# Reshaping an antibody interface on an acyl carrier protein

The surface this antibody covers is a largely acidic patch of helices and loops, with hydrophobic side chains set among the carboxylates. It belongs to an acyl carrier protein from an unclassified Streptomyces, and the sequence shown may be one domain of that protein. All structures and effects on binding described here come from computation, not experiment.

Target sequence: MTAQTAIDELIGRFARNSGRGTAPTEFADSEALVADLGFDSLDLVEFLAQIEEAWGFTIPDEDFTLDTFATVGAVRTYINARI

Starting antibody Fv: VH: DVQLQESGPSLVKPSQTLSLTCSVTGDSVTSNSGSWIRKFPGNRLEYMGYVYYNGRTLYNPSLKSRISITRDTSKNQYYLDLNSVTTEDTATYYCANSRFDYWGQGTLVTVSA VL: DIVLTQSPATLSVTPGNSVSLSCRASQSIGQFLHWYQQKSHESPRLLIKFASQRISGIPSRFSGSGSGTDFTLSINSVETEDFGMYFCQQNLDFPLTFGGGTKLEIK

This is the structural model for those sequences.
């Protein structure tokens, strides 16, 4: 669960809308980064760049999109497939 | 107390590369990201792109094949290169931090034969 | 791209009167709408972030409201230093886009 916890902590740094604040919390896989958690476009760029730094892989330009990272579940799947 | 300042040529010929530097000074020496914005004659603003501290970039699709934004964290500078310019690239060019609460003074670049 | 339409293009006002400037988005942007002032020969200055949050140091006569697609910047009791251009900007979706601006000028 350490990788899951680190992923959730990173998501929590950017989440705005849910009333859950900035603390690491429980995020459902179905929660949308924009619609449910309040990411703006600069949040997405910073978030994806921090994923690259934290786990040491490069996100190709074609994957560097909201479609690829639409939900918490998509984020978790993407990272876990590459570590 | 953060200050940004653009520098570079004020006149560039068509088909050449426009190259600008943004120098960052003040208390926030660890600026992790920066943006370039331009203002055309007639007051239209266009966001050009963004560079983050790990070198990651995101460019306006309208400029995608012509633009390059890079940075040198040891100098607290980031750079704009716009290739193959035309007279339609004549604008005042600004650098700004990622949330736009600090802007440079702007530099007018004229593209003319 | 999300298009921001500002109206009116020019707004003439006598100092001391109040005004409202409109910004309309081509799709819902929630509260991801920001307002800037740009006076002649100056760089833009951020006034309001996230539709209604006034930036520190901005006079209280400036206020922002709205969400979704319709946003308003209000200036109560316009002062002579307020004349210039006003731009809205969205950062919900990339590329970031600006409105065409409203020129606030003396009547």
């Amino acid at each position: 669960m350490t990788a899951q916890t680190a992923i959730d902590e990173l998501i929590g740094r950017f989440a705005r809308n849910s009333g859950r604040g900035t603390a690491p919390t429980e995020f459902a896989d179905s929660e949308a980064l924009v619609a449910d958690l309040g990411f703006d476009s600069l949040d997405l760029v910073e978030f994806l760049a921090q994923i690259e730094e934290a786990w040491g892989f490069t996100i190709p330009d074609e994957d560097f999109t909201l479609d690829t990272f639409a939900t918490v579940g998509a984020v978790r799947t993407y990272i876990n497939a590459r570590i | 107390d953060v200050q940004l300042q653009e520098s570079g040529p004020s006149l560039v010929k068509p088909s050449q590369t426009l190259s600008l530097t943004c120098s960052v000074t003040g208390d926030s020496v660890t600026s992790n990201s920066g943006s370039w914005i331009r203002k055309f004659p007639g007051n239209r603003l266009e966001y050009m792109g963004y560079v983050y501290y790990n070198g990651r970039t995101l460019y306006n699709p309208s400029l995608k094949s012509r633009i390059s934004i890079t940075r040198d964290t040891s100098k607290n500078q980031y750079y704009l290169d716009l290739n193959s310019v035309t007279t339609e690239d004549t604008a005042t060019y600004y650098c700004a931090n990622s949330r736009f609460d600090y802007w440079g003074q702007g530099t007018l670049v004229t593209v003319s034969a | 791209d999300i298009v921001l339409t500002q109206s009116p293009a020019t707004l003439s006002v006598t100092p001391g009167n109040s005004v409202s400037l409109s910004c309309r988005a081509s799709q819902s942007i929630g509260q991801f709408l920001h307002w800037y002032q740009q006076k002649s020969h100056e760089s833009p200055r951020l006034l309001i972030k996230f539709a209604s949050q006034r930036i520190s140091g901005i006079p209280s006569r400036f206020s922002g409201s709205g969400s979704g697609t319709d946003f308003t910047l209000s200036i109560n009791s316009v002062e002579t230093e307020d004349f210039g251009m006003y731009f809205c900007q969205q950062n919900l979706d990339f590329p970031l886009t600006f409105g065409g601006g409203t020129k606030l000028e003396i009547k």

Heavy-chain residues carry the prefix H:, light-chain residues L:, and target residues no prefix. Numbering is sequential along each chain. Each mutant is built on, and compared with, the best design so far, called the reference.

At the start, the light chain covers the target from Gly38 to Leu42. CDR-H2 lies along the helix bearing Val45, Glu46 and Ala49 and reaches toward Phe64, while CDR-H3 meets Asp40 and Asp43.

## 1. L:Asn91→Leu

L:Asn91, in CDR-L3, packs against Asp40 and hydrogen-bonds to it, while its backbone bonds to Ser41. With leucine here, the modelled interface deteriorates, and the starting design remains the reference.

The mutant has no reliable pose to inspect. Leucine's side chain cannot donate a hydrogen bond, so it probably leaves the Asp40 carboxylate short of a partner.

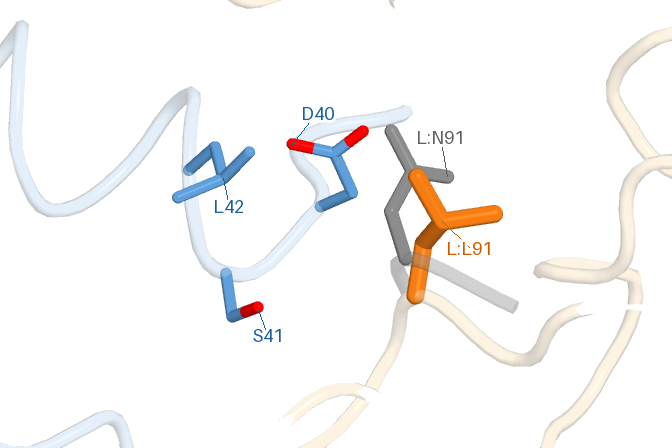
L:Asn91→Leu beside Asp40, Ser41 and Leu42, with the old side chain gray, the new one orange and target residues blue. Dashes in these pictures mark polar contacts in a single prediction; the text follows the consensus of the predictions, so the two can differ.

## 2. H:Tyr52→Phe

In CDR-H2, H:Tyr52 rests on Glu46 and Ala49 and hydrogen-bonds to Gln50. Removing its hydroxyl leaves predicted binding essentially unchanged, so tyrosine stays.

Phenylalanine lies against Val45 and Glu46, without the bond to Gln50. Either that bond contributes little or the shifted packing makes up for it.

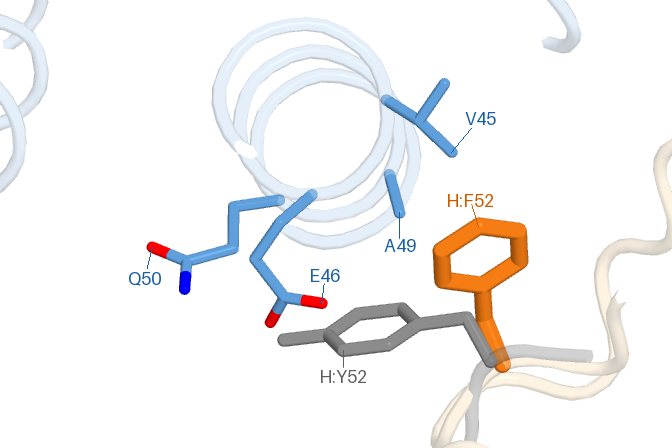
H:Tyr52→Phe with Val45, Glu46, Ala49 and Gln50.

## 3. H:Arg99→Lys

H:Arg99, in CDR-H3, forms salt bridges with Asp40 and Asp43 but also sits near the positive Arg16. The lysine mutant scores about level with the reference and is not adopted.

Lysine makes no lasting contact with the target, while H:Phe100 now touches Leu42. That packing, and perhaps less repulsion from Arg16, may offset the lost salt bridges.

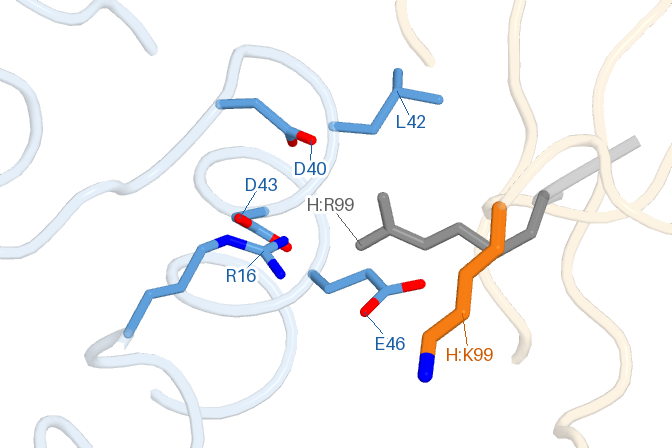
H:Arg99→Lys with Arg16, Asp40, Leu42, Asp43 and Glu46.

## 4. H:Leu58→Asn

H:Leu58, in CDR-H2, only grazes Val45. Asparagine makes no appreciable difference to the prediction, and leucine is retained.

The new residue has no consistent contact. Elsewhere, H:Tyr52 picks up Val45, H:Tyr53 trades packing on Glu53 for Ala49, and L:Phe94 meets Ser41. The original contact was probably too marginal to be missed.

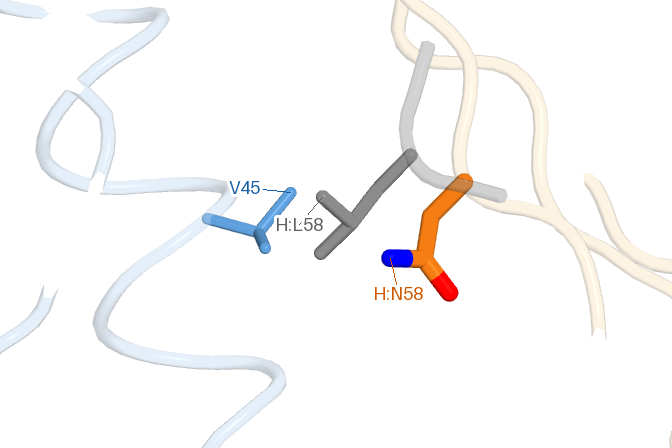
H:Leu58→Asn beside Val45.

## 5. H:Tyr52→Arg

This substitution puts a positive charge in place of the ring that touches Glu46, Ala49 and Gln50. The mutant comes out behind in the prediction and is dropped.

Its pose is too uncertain to assign contacts. Arginine might seem a natural partner for an acidic helix, but a long, flexible chain may fit this spot less well than a ring.

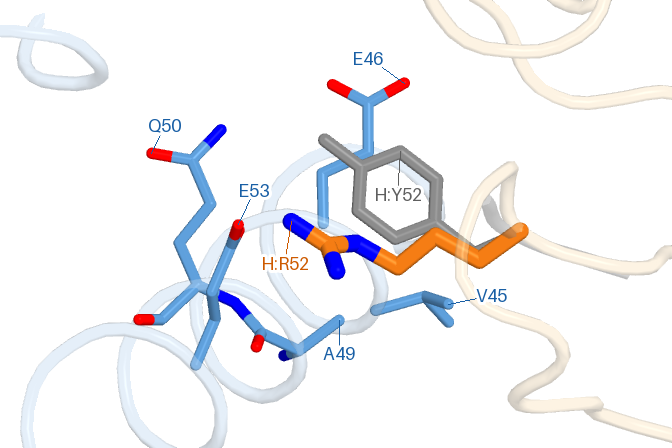
H:Tyr52→Arg laid onto the reference pose, with Val45, Glu46, Ala49, Gln50 and Glu53.

## 6. L:Phe32→Asn

L:Phe32, in CDR-L1, lies against the target loop of Gly38, Phe39 and Asp40. With asparagine, predicted binding is improved, and this mutant becomes the reference.

L:Asn32 only brushes Asp40, but L:Asn91 gains packing on Leu42. One possible reading is that the bulky ring crowded the loop, and a smaller, polar residue lets CDR-L3 settle closer. More contact at one position need not mean a better interface.

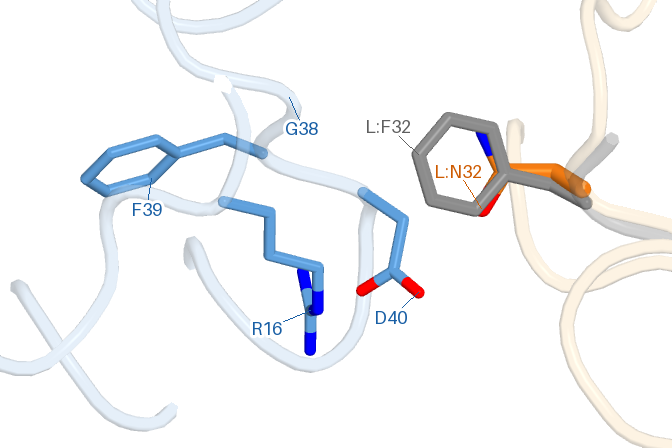
L:Phe32→Asn with Arg16, Gly38, Phe39 and Asp40.

## 7. L:Phe50→Leu

The ring of L:Phe50, in CDR-L2, packs against Arg16. Predicted binding is about the same with leucine, so the reference stands.

Leucine makes no stable target contact, and L:Asn91 stops packing on Asp40. Aromatic rings often pair well with arginine, but this pairing appears to add little.

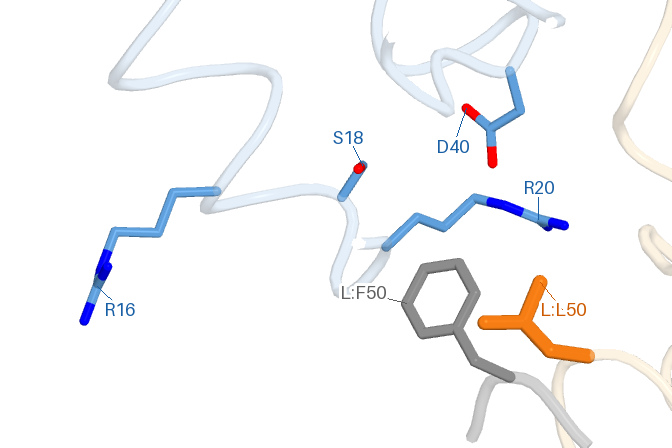
L:Phe50→Leu with Arg16, Ser18, Arg20 and Asp40.

## 8. L:Leu92→Asn

L:Leu92, in CDR-L3, engages Ser41 through a hydrogen bond between their backbones. The asparagine mutant scores far below the reference and is discarded.

No dependable pose emerges. Asparagine can make the same backbone bond in principle, so that contact does not explain the loss. The side chain may matter for the shape of the loop or its fit against the target.

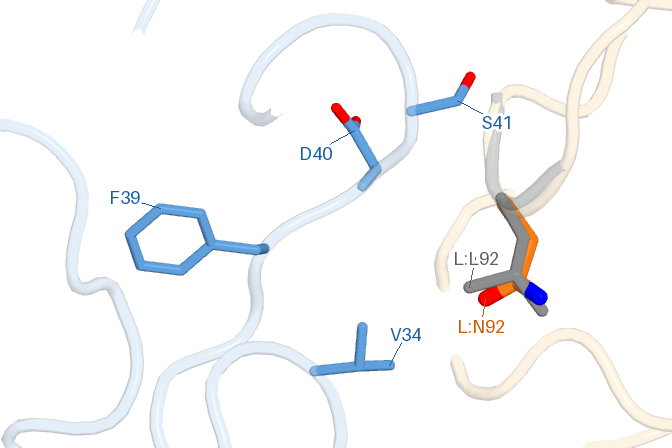
L:Leu92→Asn overlaid on the reference pose, with Val34, Phe39, Asp40 and Ser41.

## 9. H:Tyr52→His

In the current reference, H:Tyr52 packs on Glu46 and Ala49. Histidine comes out ahead in the prediction and is carried forward.

H:His52 hydrogen-bonds to Glu46, and neighbouring H:Tyr53 now both bonds to and packs on that glutamate, although H:Asn54 loses a hydrogen bond to Glu52. Histidine seems to combine a compact ring with a well-placed donor. Phenylalanine has no such donor, and arginine has no ring.

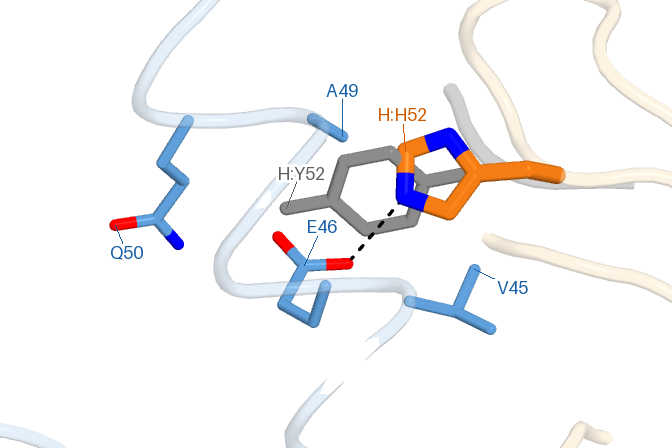
H:Tyr52→His with Val45, Glu46, Ala49 and Gln50.

## 10. L:Leu92→Pro

Proline replaces the leucine whose backbone pairs with that of Ser41. The modelled interface deteriorates sharply, and leucine is kept.

The binding geometry cannot be predicted with confidence. Proline lacks a backbone NH and restricts the main chain, so it plausibly distorts the stretch of CDR-L3 that meets Ser41.

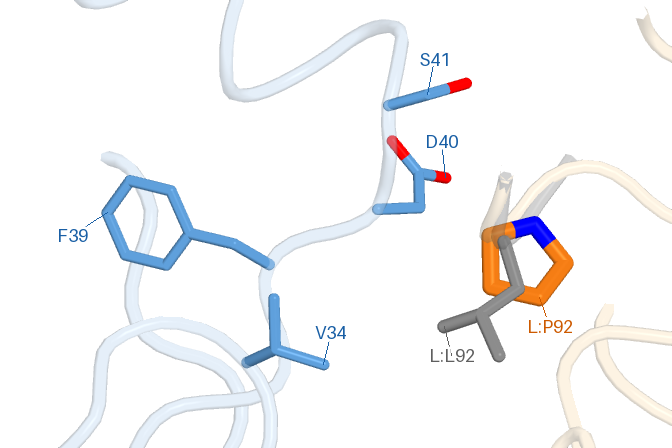
L:Leu92→Pro placed on the reference pose, with Val34, Phe39, Asp40 and Ser41.

## 11. L:Leu92→Thr

Here the same leucine, with its backbone bond to Ser41, gives way to a small, branched residue. The mutant scores on a par with the reference, which remains in place.

Threonine makes only glancing contact with Asp40 and Ser41. Its branched, partly nonpolar side chain may support the loop as leucine does, though the contacts do not show why it is tolerated when asparagine is not.

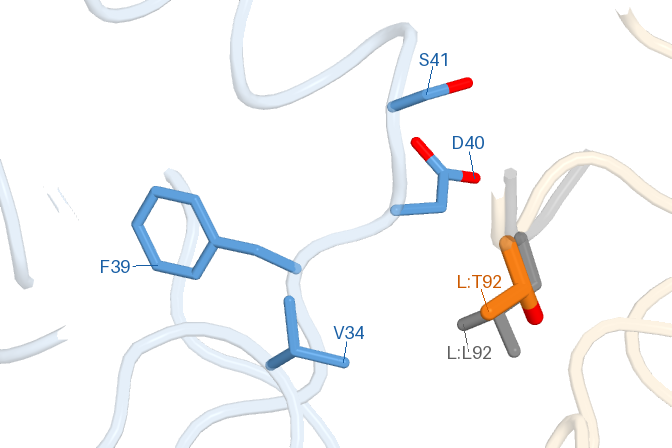
L:Leu92→Thr with Val34, Phe39, Asp40 and Ser41.

## 12. L:Asn91→Thr

L:Asn91 now packs on Asp40 and Leu42 and bonds to Ser41 through its backbone, but no longer hydrogen-bonds to Asp40. With threonine the modelled interface improves, giving a new reference.

L:Thr91 keeps those contacts and restores the hydrogen bond to Asp40, while H:Tyr53 loses its hold on Glu46. A hydroxyl and a methyl on a short side chain probably suit a site flanked by a carboxylate and a leucine.

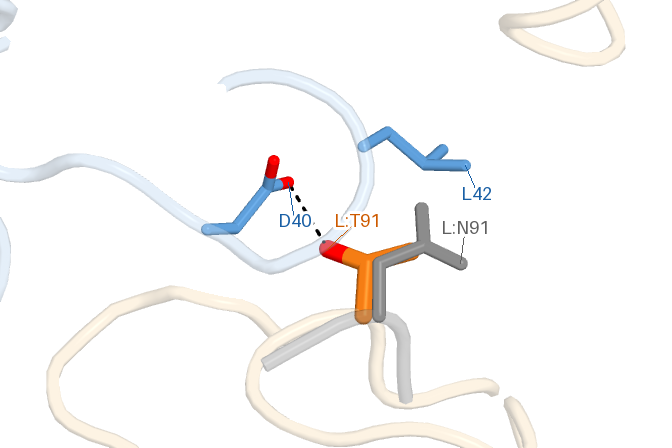
L:Asn91→Thr with Asp40 and Leu42.

## 13. L:Gly30→Tyr

L:Gly30, in CDR-L1, has no side chain and no persistent contact with the target. The tyrosine mutant scores above the reference and takes its place.

The new ring packs on Val34 and Ala35. In addition, L:Asn32 packs on Asp40 and H:Tyr53 regains its packing and hydrogen bond with Glu46. Covering a hydrophobic patch at the edge of the site likely extends the interface and may steady the whole pose.

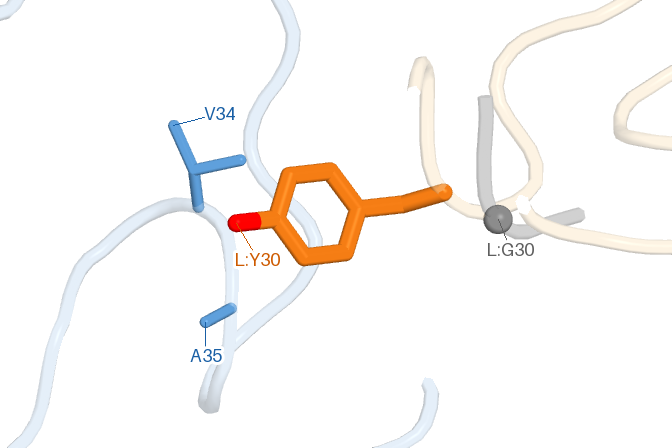
L:Gly30→Tyr with Val34 and Ala35.

## 14. L:Thr91→Lys

L:Thr91 hydrogen-bonds to Asp40, packs on Asp40 and Leu42, and holds Ser41 through its backbone. Lysine leaves the design far behind in the prediction, so threonine stays.

L:Lys91 keeps the Ser41 bonds and still touches Asp40, but forms no salt bridge and loses both the Asp40 hydrogen bond and the Leu42 contact. H:Arg99 loses its Asp40 salt bridge and its packing on Leu42, and H:Leu58 leaves Val45. Lysine is probably too long here, and its charge may displace the arginine.

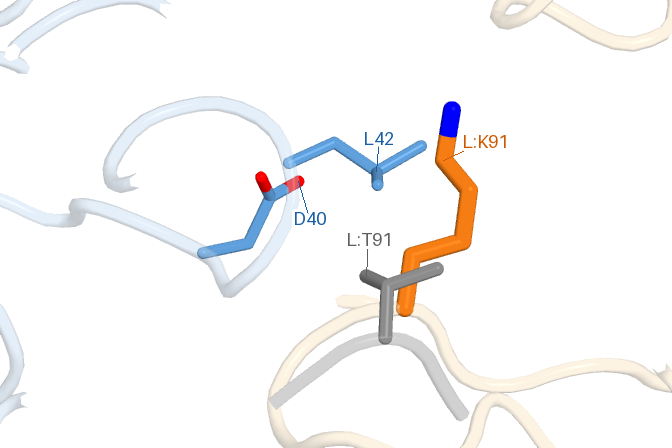
L:Thr91→Lys with Asp40 and Leu42.

## 15. H:Arg56→Tyr

From CDR-H2, H:Arg56 forms salt bridges with Glu52 and Asp61, hydrogen-bonds to the Ile59 backbone and packs on Phe64. Predicted binding is practically unchanged with tyrosine, and arginine is retained.

The ring packs on Val45 and Phe64 without any of those polar bonds. Packing is also lost between H:Tyr53 and Glu46, H:Leu58 and Val45, and L:Leu92 and Val34. Charge pairing and hydrophobic cover appear to be comparable options here, perhaps because salt bridges must pay for displacing water.

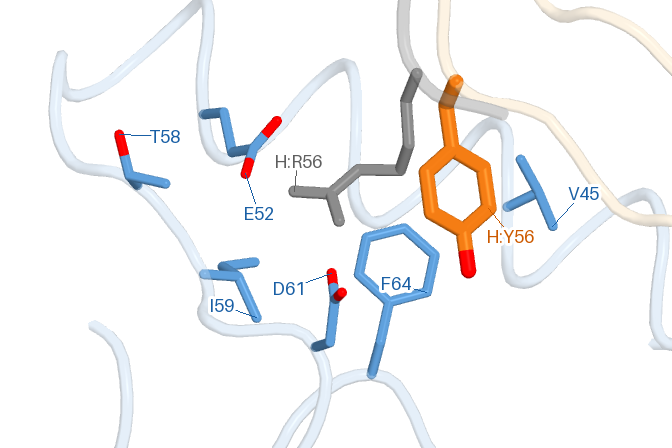
H:Arg56→Tyr with Val45, Glu52, Thr58, Ile59, Asp61 and Phe64.

## 16. H:Leu58→Arg

By this stage H:Leu58 packs on Val45. The arginine mutant comes out neither ahead nor behind in the prediction and is set aside.

Arginine just reaches Phe64, while H:His52 shifts its packing from Ala49 to Val45. As with asparagine at this position, a neighbour takes up the valine, which may explain the tolerance.

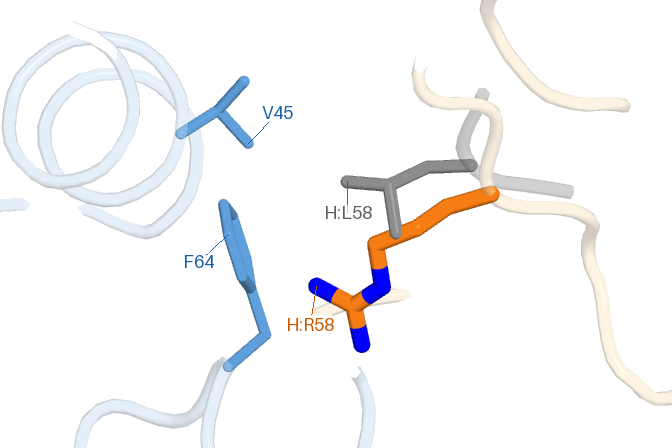
H:Leu58→Arg with Val45 and Phe64.

## 17. L:Thr91→Leu

Leucine replaces the threonine that bonds to Asp40 and Ser41 and packs on Asp40 and Leu42. Predicted binding is reduced, and the reference is kept.

L:Leu91 preserves the packing and the backbone bonds to Ser41 but not the hydrogen bond to Asp40. H:Phe100 gains contact with Leu42 as H:Arg99 loses it, and the packing of H:Tyr53 on Glu46 and L:Asn32 on Asp40 disappears. Leucine's showing in both backgrounds suggests that this position needs a small polar side chain.

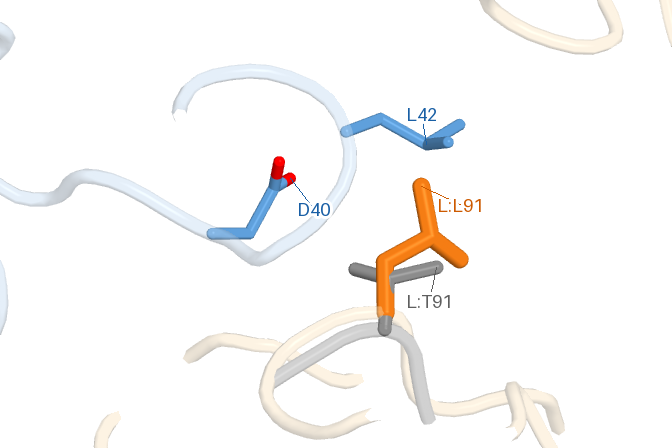
L:Thr91→Leu with Asp40 and Leu42.

## The resulting design

The best design is mutant 13, which carries L:Phe32→Asn, H:Tyr52→His, L:Asn91→Thr and L:Gly30→Tyr. It scores far above the starting antibody, and its interface is predicted with confidence.

Final sequence: VH: DVQLQESGPSLVKPSQTLSLTCSVTGDSVTSNSGSWIRKFPGNRLEYMGYVHYNGRTLYNPSLKSRISITRDTSKNQYYLDLNSVTTEDTATYYCANSRFDYWGQGTLVTVSA VL: DIVLTQSPATLSVTPGNSVSLSCRASQSIYQNLHWYQQKSHESPRLLIKFASQRISGIPSRFSGSGSGTDFTLSINSVETEDFGMYFCQQTLDFPLTFGGGTKLEIK

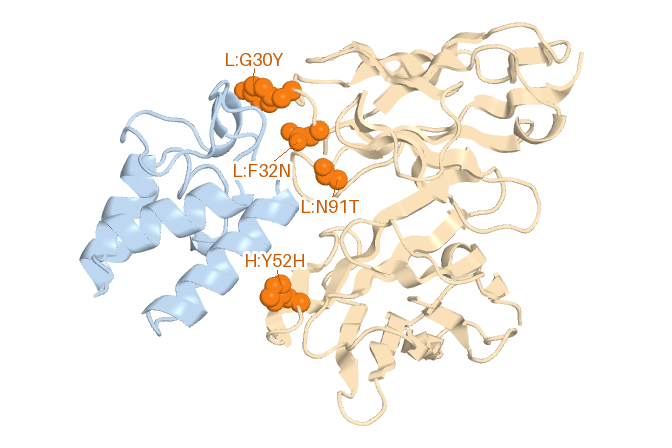
The final complex, with the target pale blue, the antibody pale orange and side chains that differ from the start as orange spheres.

## What this target wants from a binder

The predictions favor an interface centred on Asp40, Ser41 and Leu42, with the CDR-L3 backbone paired to Ser41. L:91 does best with a short hydrogen-bond donor, threonine above asparagine, and L:92 accepts leucine or threonine. In CDR-L1, they favor a small polar residue at L:32 over phenylalanine, and tyrosine at L:30 to cover Val34 and Ala35. On the heavy chain, the preferred partner for Glu46 is histidine at H:52, supported by H:Tyr53.

H:56, H:58, H:99 and L:50 tolerate the substitutions tried, even where salt bridges are lost. The predictions argue against leucine or lysine at L:91, asparagine or proline at L:92, and arginine at H:52. Although the surface is acidic, none of the added positive charges improves modelled binding, and the gains come instead from side chains whose size and polarity appear to match their immediate surroundings.